# Mutating a nanobody against an HTH arsR-type domain-containing protein

The target is an HTH arsR-type domain-containing protein from unclassified Flavobacteriales.

Target sequence: MINKDNRITQTASLLKAIGHPIRVDIILCLSQNRNMTVTELCNTLDVPQPILSLHLGVLRKLNVLAVKKSGKRSIYSVLDISVKQIINIIYHTRISN

Starting nanobody, numbered sequentially along the chain: QVQLQESGGGLVQAGGSLRLSCTYSGQIGRFIRFGWFRQAPGKERETVATISRAYGYTQYADAVKGRFTISRDNAKDTVYLEMNSLKPEDTAVYYCASRDPSYRTLPFTNWGQGTQVTVSS

All structures and binding effects described here were computed, and none was measured.

## Candidate 1: Y55I

With Y55I, in CDR2, predicted binding was much weaker. The binder's Tyr55 had rested against the target's Pro21, Ile22 and Val47, and had hydrogen-bonded to Asp25 and the Pro21 backbone. Isoleucine is hydrophobic but has neither the ring nor the hydroxyl. The variant could not be placed reliably on the target, so the starting design remained the parent.

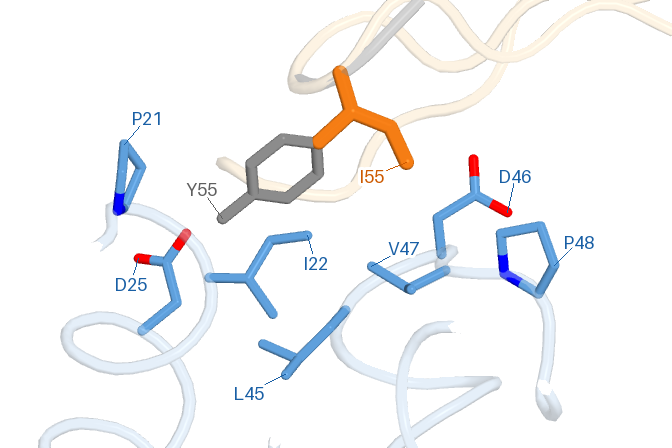
Y55I laid onto the parent's pose near Pro21, Ile22, Asp25 and Val47, with the old side chain gray, the new one orange and target residues blue. These views use one predicted model apiece and draw its polar contacts as dashes; the text counts only contacts that most of the models share.

## Candidate 2: F31I

The CDR1 mutation F31I was predicted to impair binding and was dropped. Phe31 had lain against the target's Asp25, Thr44 and Leu45. No dependable pose emerged with isoleucine, whose shorter, branched side chain may cover that surface less well than a flat ring.

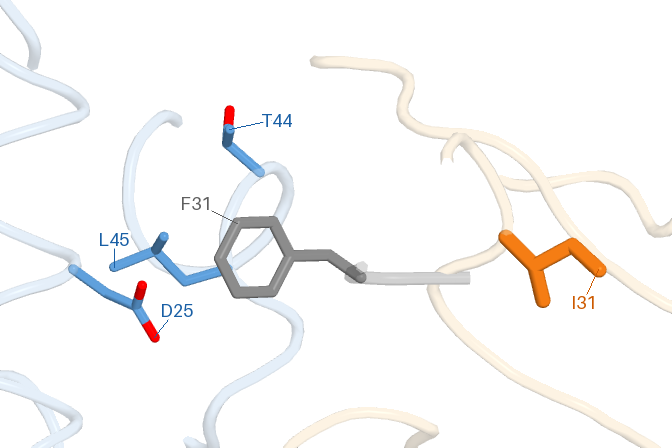
F31I laid onto the parent's pose beside the target's Asp25, Thr44 and Leu45.

## Candidate 3: Y55R

Y55R gave a far lower predicted affinity, and the parent stood. Arginine could in principle pair with the target's Asp25, but the model found no convincing arrangement. A flexible, charged side chain probably substitutes poorly for a ring lying on Pro21, Ile22 and Val47.

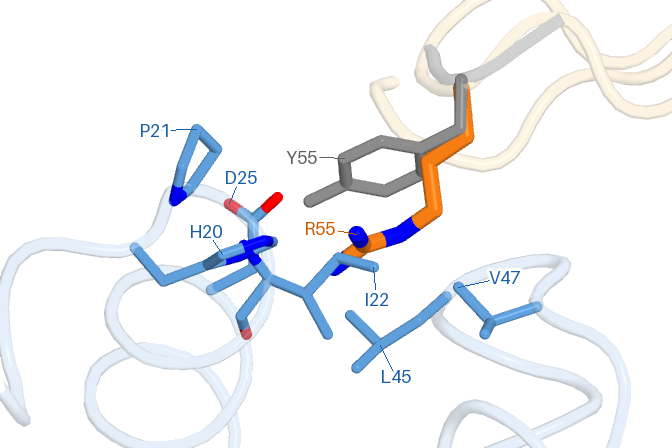
Y55R laid onto the parent's pose near the target's His20, Pro21, Ile22, Asp25 and Val47.

## Candidate 4: S52N

S52N, in CDR2, was predicted to stabilize the complex and became the parent. Ser52 had simply rested against the target's Asp46. Asparagine kept that contact and added a hydrogen bond to the Asp46 backbone, while the binder's Tyr57 gained packing against Ile22. The longer amide side chain plausibly reached a partner that serine could not.

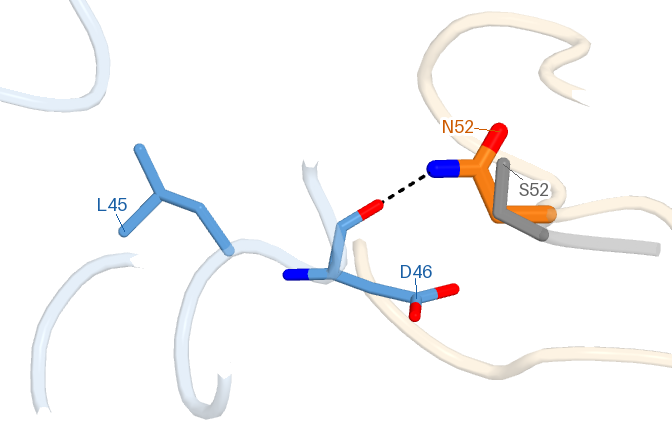
S52N beside the target's Leu45 and Asp46.

## Candidate 5: T105S

Predicted binding was essentially unchanged by T105S, in CDR3, and the mutation was not kept. Thr105 had made no consistent contact with the target, and serine only grazed Asn43. The binder's Tyr103 picked up packing against Glu40, without evident benefit.

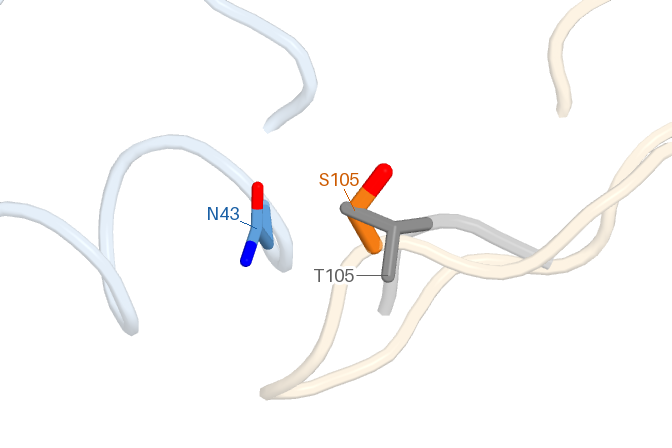
T105S near the target's Asn43.

## Candidate 6: Y55V

Y55V was predicted to impair binding severely and was discarded. In the current parent, Tyr55 lay against the target's Ile22 and Val47 and hydrogen-bonded to Asp25. Valine gave no trustworthy pose. As with isoleucine, hydrophobic character alone seemed insufficient without tyrosine's reach and polar tip.

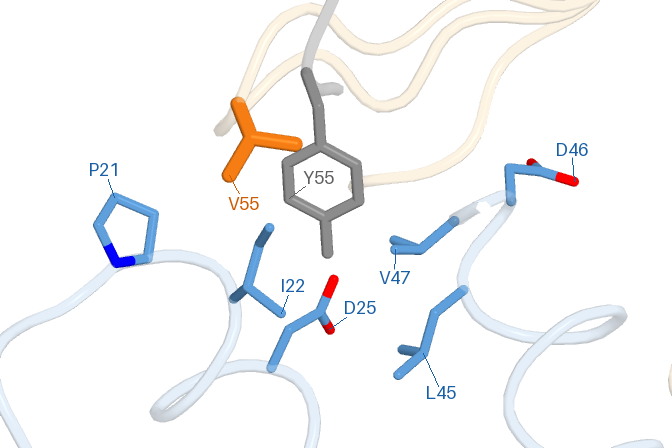
Y55V among the target's Pro21, Ile22, Asp25 and Val47.

## Candidate 7: Y55E

Predicted affinity fell sharply with Y55E, leaving the parent in place. The binding mode became uncertain. If the binder held its former position, glutamate would bring a negative charge toward the target's Asp25, where tyrosine had offered a hydrogen bond, and would cover Ile22 and Val47 poorly.

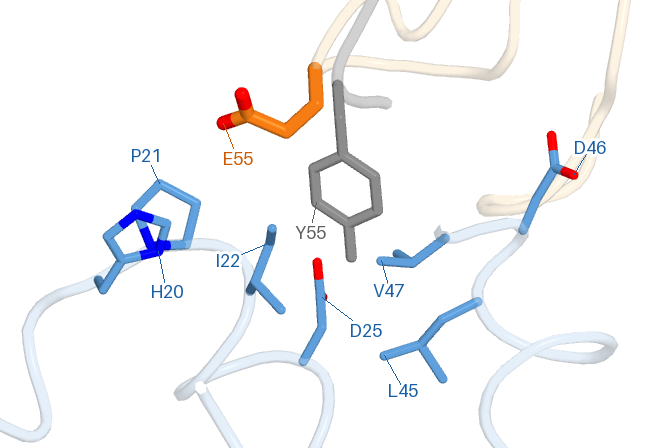
Y55E laid onto the parent's pose near the target's Ile22, Asp25 and Val47.

## Candidate 8: Y57F

With Y57F, in CDR2, predicted affinity was higher, and the mutation joined S52N in the parent. Both rings packed against the target's Ile22, Val47, Pro48 and Ile51, so the contacts do not explain the gain. One possibility is that this nonpolar patch suits a ring without a hydroxyl, since burying that group away from water is costly when it finds no partner.

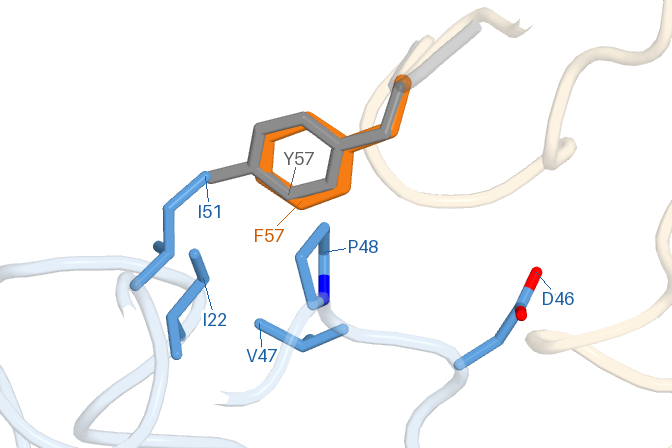
Y57F against the target's Ile22, Val47, Pro48 and Ile51.

## Candidate 9: P101V

P101V, in CDR3, was predicted to destabilize the complex and was set aside. Pro101 had only brushed the target's Asn43 and Thr44. Valine packed against Asp46 instead, and the binder's Arg104 gained contact with Asn43, so new contacts did not guarantee a better prediction. Proline restricts the backbone, and its value here may have lain in shaping the loop.

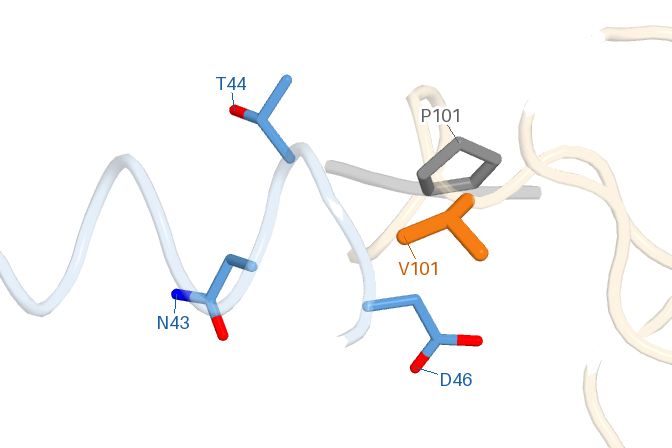
P101V near the target's Asn43, Thr44 and Asp46.

## Candidate 10: Y103P

Predicted binding was stronger with Y103P, in CDR3, which was carried forward with S52N and Y57F. In the parent, Tyr103 had packed against the target's Glu40 and Asn43, and its backbone had hydrogen-bonded to Asn43. Proline gave up the packing on Asn43 but kept the rest, and the neighboring Ser102 formed a new backbone-to-backbone hydrogen bond with the target's Thr44. Proline may have held CDR3 in a shape that presented its main chain to this helix.

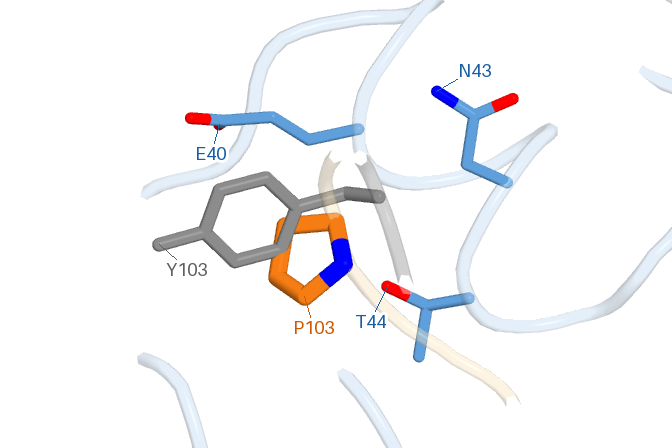
Y103P beside the target's Glu40, Asn43 and Thr44.

## Candidate 11: T105S

In the parent carrying Pro103, T105S again left predicted affinity about the same and was not adopted. Threonine and serine both made only glancing contact with the target's Asn43. The methyl group that distinguishes them appeared to matter little at the edge of the interface.

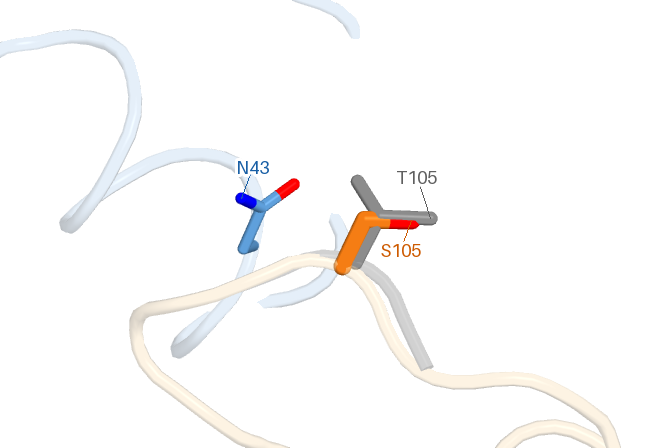
T105S next to the target's Asn43.

## Candidate 12: F57Q

F57Q lowered predicted affinity, so phenylalanine stayed. Glutamine still touched the target's Pro48 but lost the ring's contacts with Ile22, Val47 and Ile51. The binder's Tyr55 gained packing against Pro21, which did not make up the difference. Together with Y57F, this suggested that the patch favors a broad, nonpolar side chain.

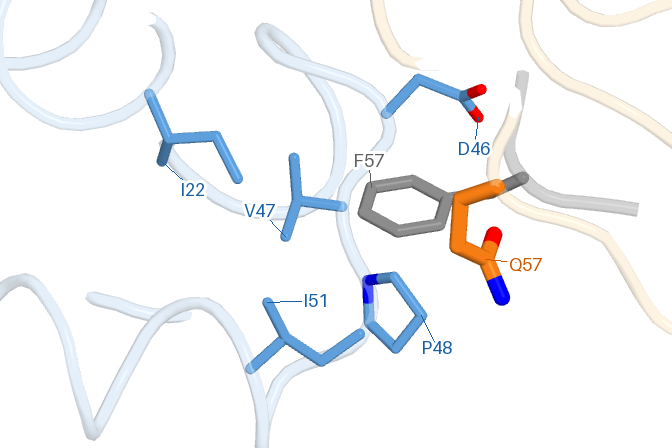
F57Q facing the target's Ile22, Val47, Pro48 and Ile51.

## Candidate 13: R30S

The CDR1 mutation R30S was predicted to destabilize the complex greatly and was rejected. Arg30 had packed against the target's Asp25 and formed a salt bridge with it. Serine, short and uncharged, made no lasting contact with the target. Losing that charge pair was the likely cause.

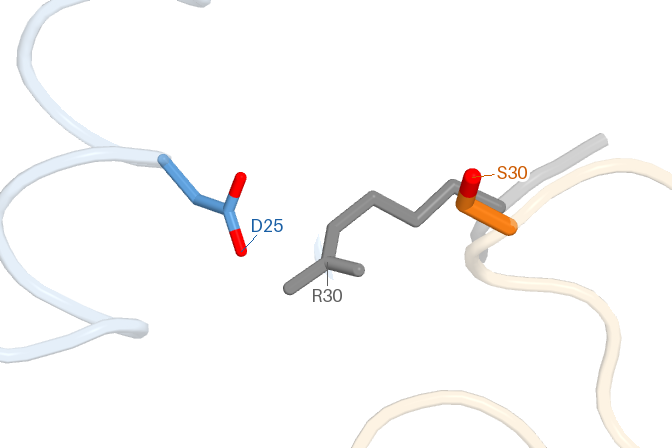
R30S near the target's Asp25.

## Candidate 14: P103V

With P103V, predicted binding was weaker, and proline was retained. Valine lost both the packing against the target's Glu40 and the backbone hydrogen bond to Asn43. The bond between the binder's Ser102 and the target's Thr44 disappeared too. Since valine is close to proline in size, and the much larger tyrosine had also fared less well than proline, backbone geometry seemed a better explanation than bulk.

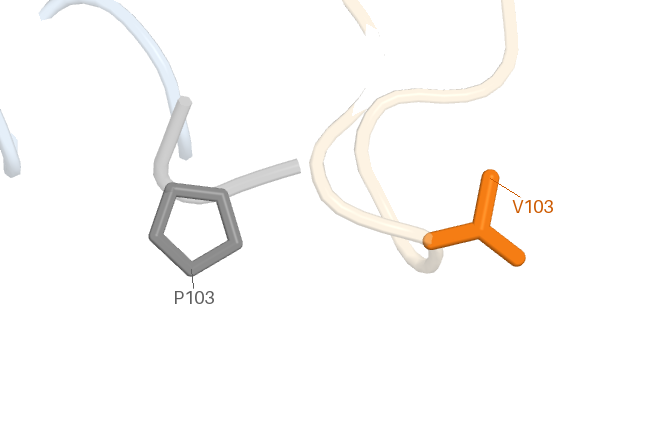
P103V with the old binder laid onto the new pose, and no target residue close enough to be drawn.

## Candidate 15: Y55Q

Predicted affinity was far lower for Y55Q, which was not kept. Glutamine only skimmed the target's Pro21, Ile22 and Asp25, replacing neither tyrosine's packing on Ile22 and Val47 nor its hydrogen bond to Asp25. An amide can donate hydrogen bonds, but perhaps it lacked the rigid support that a ring gives the tyrosine hydroxyl.

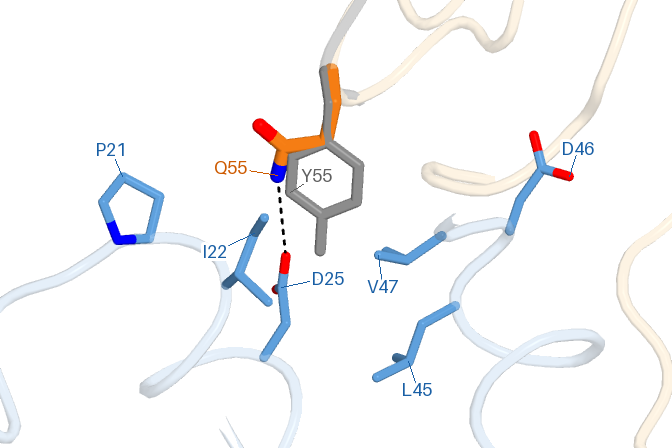
Y55Q near the target's Pro21, Ile22, Asp25 and Val47.

## Candidate 16: Y55N

Y55N made predicted binding much weaker, and Tyr55 remained. No reliable pose was obtained. Asparagine is shorter than glutamine and was presumably no better able to cover the target's Ile22 and Val47 while reaching Asp25.

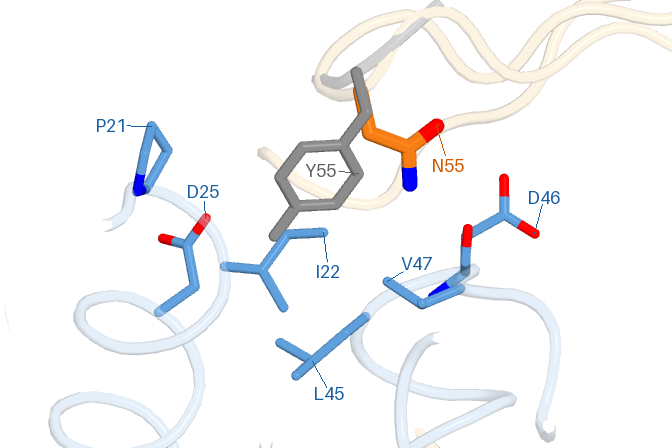
Y55N laid onto the parent's pose near the target's Ile22, Asp25 and Val47.

## Candidate 17: N52Y

N52Y was predicted to impair binding heavily and was discarded. By this stage, Asn52 packed against the target's Asp46 and hydrogen-bonded to both its backbone and its side chain. With tyrosine, the binder's placement was uncertain. A large ring may not fit a space that accommodated serine and suited asparagine better.

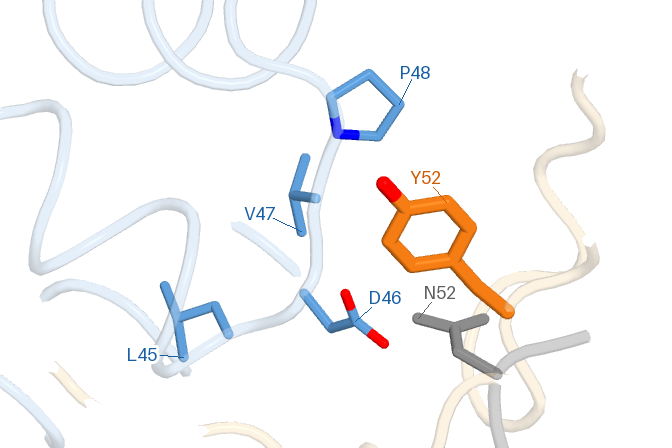
N52Y beside the target's Leu45, Asp46, Val47 and Pro48.

## Candidate 18: P101L

A large drop in predicted affinity followed P101L, so the parent was unchanged. Proline had lightly touched the target's Asn43 and Thr44, and leucine grazed only Thr44. The losses spread further: the binder's Arg33 no longer packed against Asp46, Ser102 lost its backbone bond to Thr44, and Pro103 left Glu40. As with valine, replacing this proline probably altered the loop's shape, and leucine's greater bulk may have added to the disturbance.

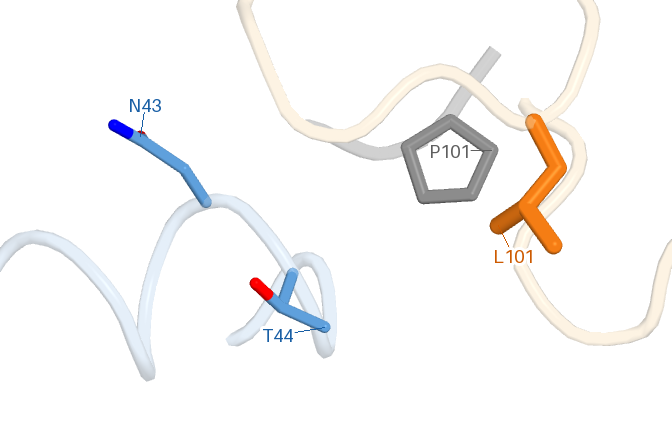
P101L near the target's Asn43 and Thr44.

## Candidate 19: Y55S

Y55S was predicted to destabilize the complex substantially and was dropped. The model could not settle on a dependable pose. Serine keeps a hydroxyl, but holds it close to the backbone, probably too far from the target's Asp25, and offers little surface to Ile22 and Val47.

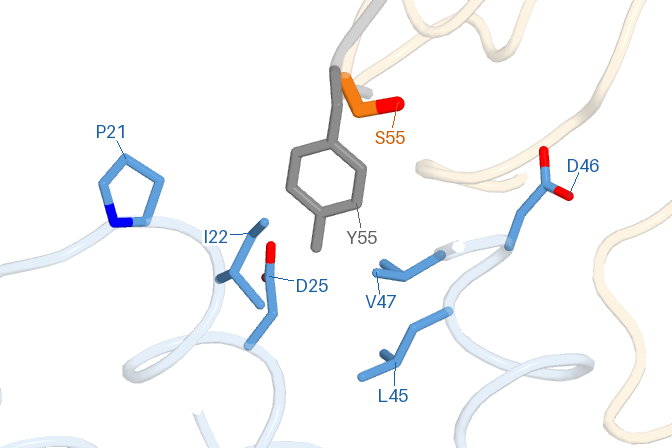
Y55S laid onto the parent's pose near the target's Ile22, Asp25 and Val47.

## The final design

The best design combined S52N, Y57F and Y103P. Its predicted binding was far stronger than that of the starting nanobody, although the modelled interface was only moderately confident.

Final sequence: QVQLQESGGGLVQAGGSLRLSCTYSGQIGRFIRFGWFRQAPGKERETVATINRAYGFTQYADAVKGRFTISRDNAKDTVYLEMNSLKPEDTAVYYCASRDPSPRTLPFTNWGQGTQVTVSS

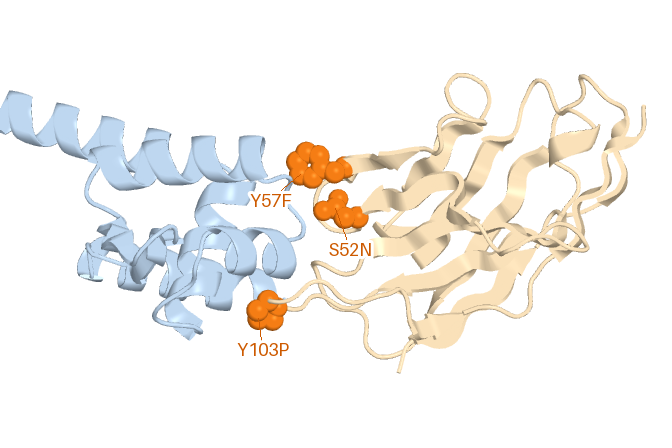
The whole final complex, with the target pale blue, the binder pale orange and the side chains that differ from the start shown as orange spheres.

## What this target wants from a binder

The predictions favored charge and hydrogen-bond partners for the target's Asp25 and Asp46. The binder's Arg30 formed a salt bridge with Asp25, while Arg33 and Arg99 paired with Asp46, although those two arginines were never varied. Position 52 did best with a compact amide that could hydrogen-bond to Asp46.

They also favored aromatic rings, each matched to its surroundings. Phe31 covered the target's Asp25, Thr44 and Leu45, and Phe57 suited the nonpolar patch of Ile22, Val47, Pro48 and Ile51. Tyr55 combined packing on Ile22 and Val47 with a hydrogen bond to Asp25. Every replacement there was predicted to be far worse, though no other aromatic residue was tried.

In CDR3, the predictions favored prolines at 101 and 103, probably for a loop shape that let the binder's backbone hydrogen-bond to the target's Asn43 and Thr44. Position 105 accepted threonine or serine equally. The changes to avoid, by these predictions, were giving up the rings at 31, 55 or 57, removing the long, charged side chain at 30, putting a bulky ring at 52, and exchanging either proline for a branched hydrophobic residue.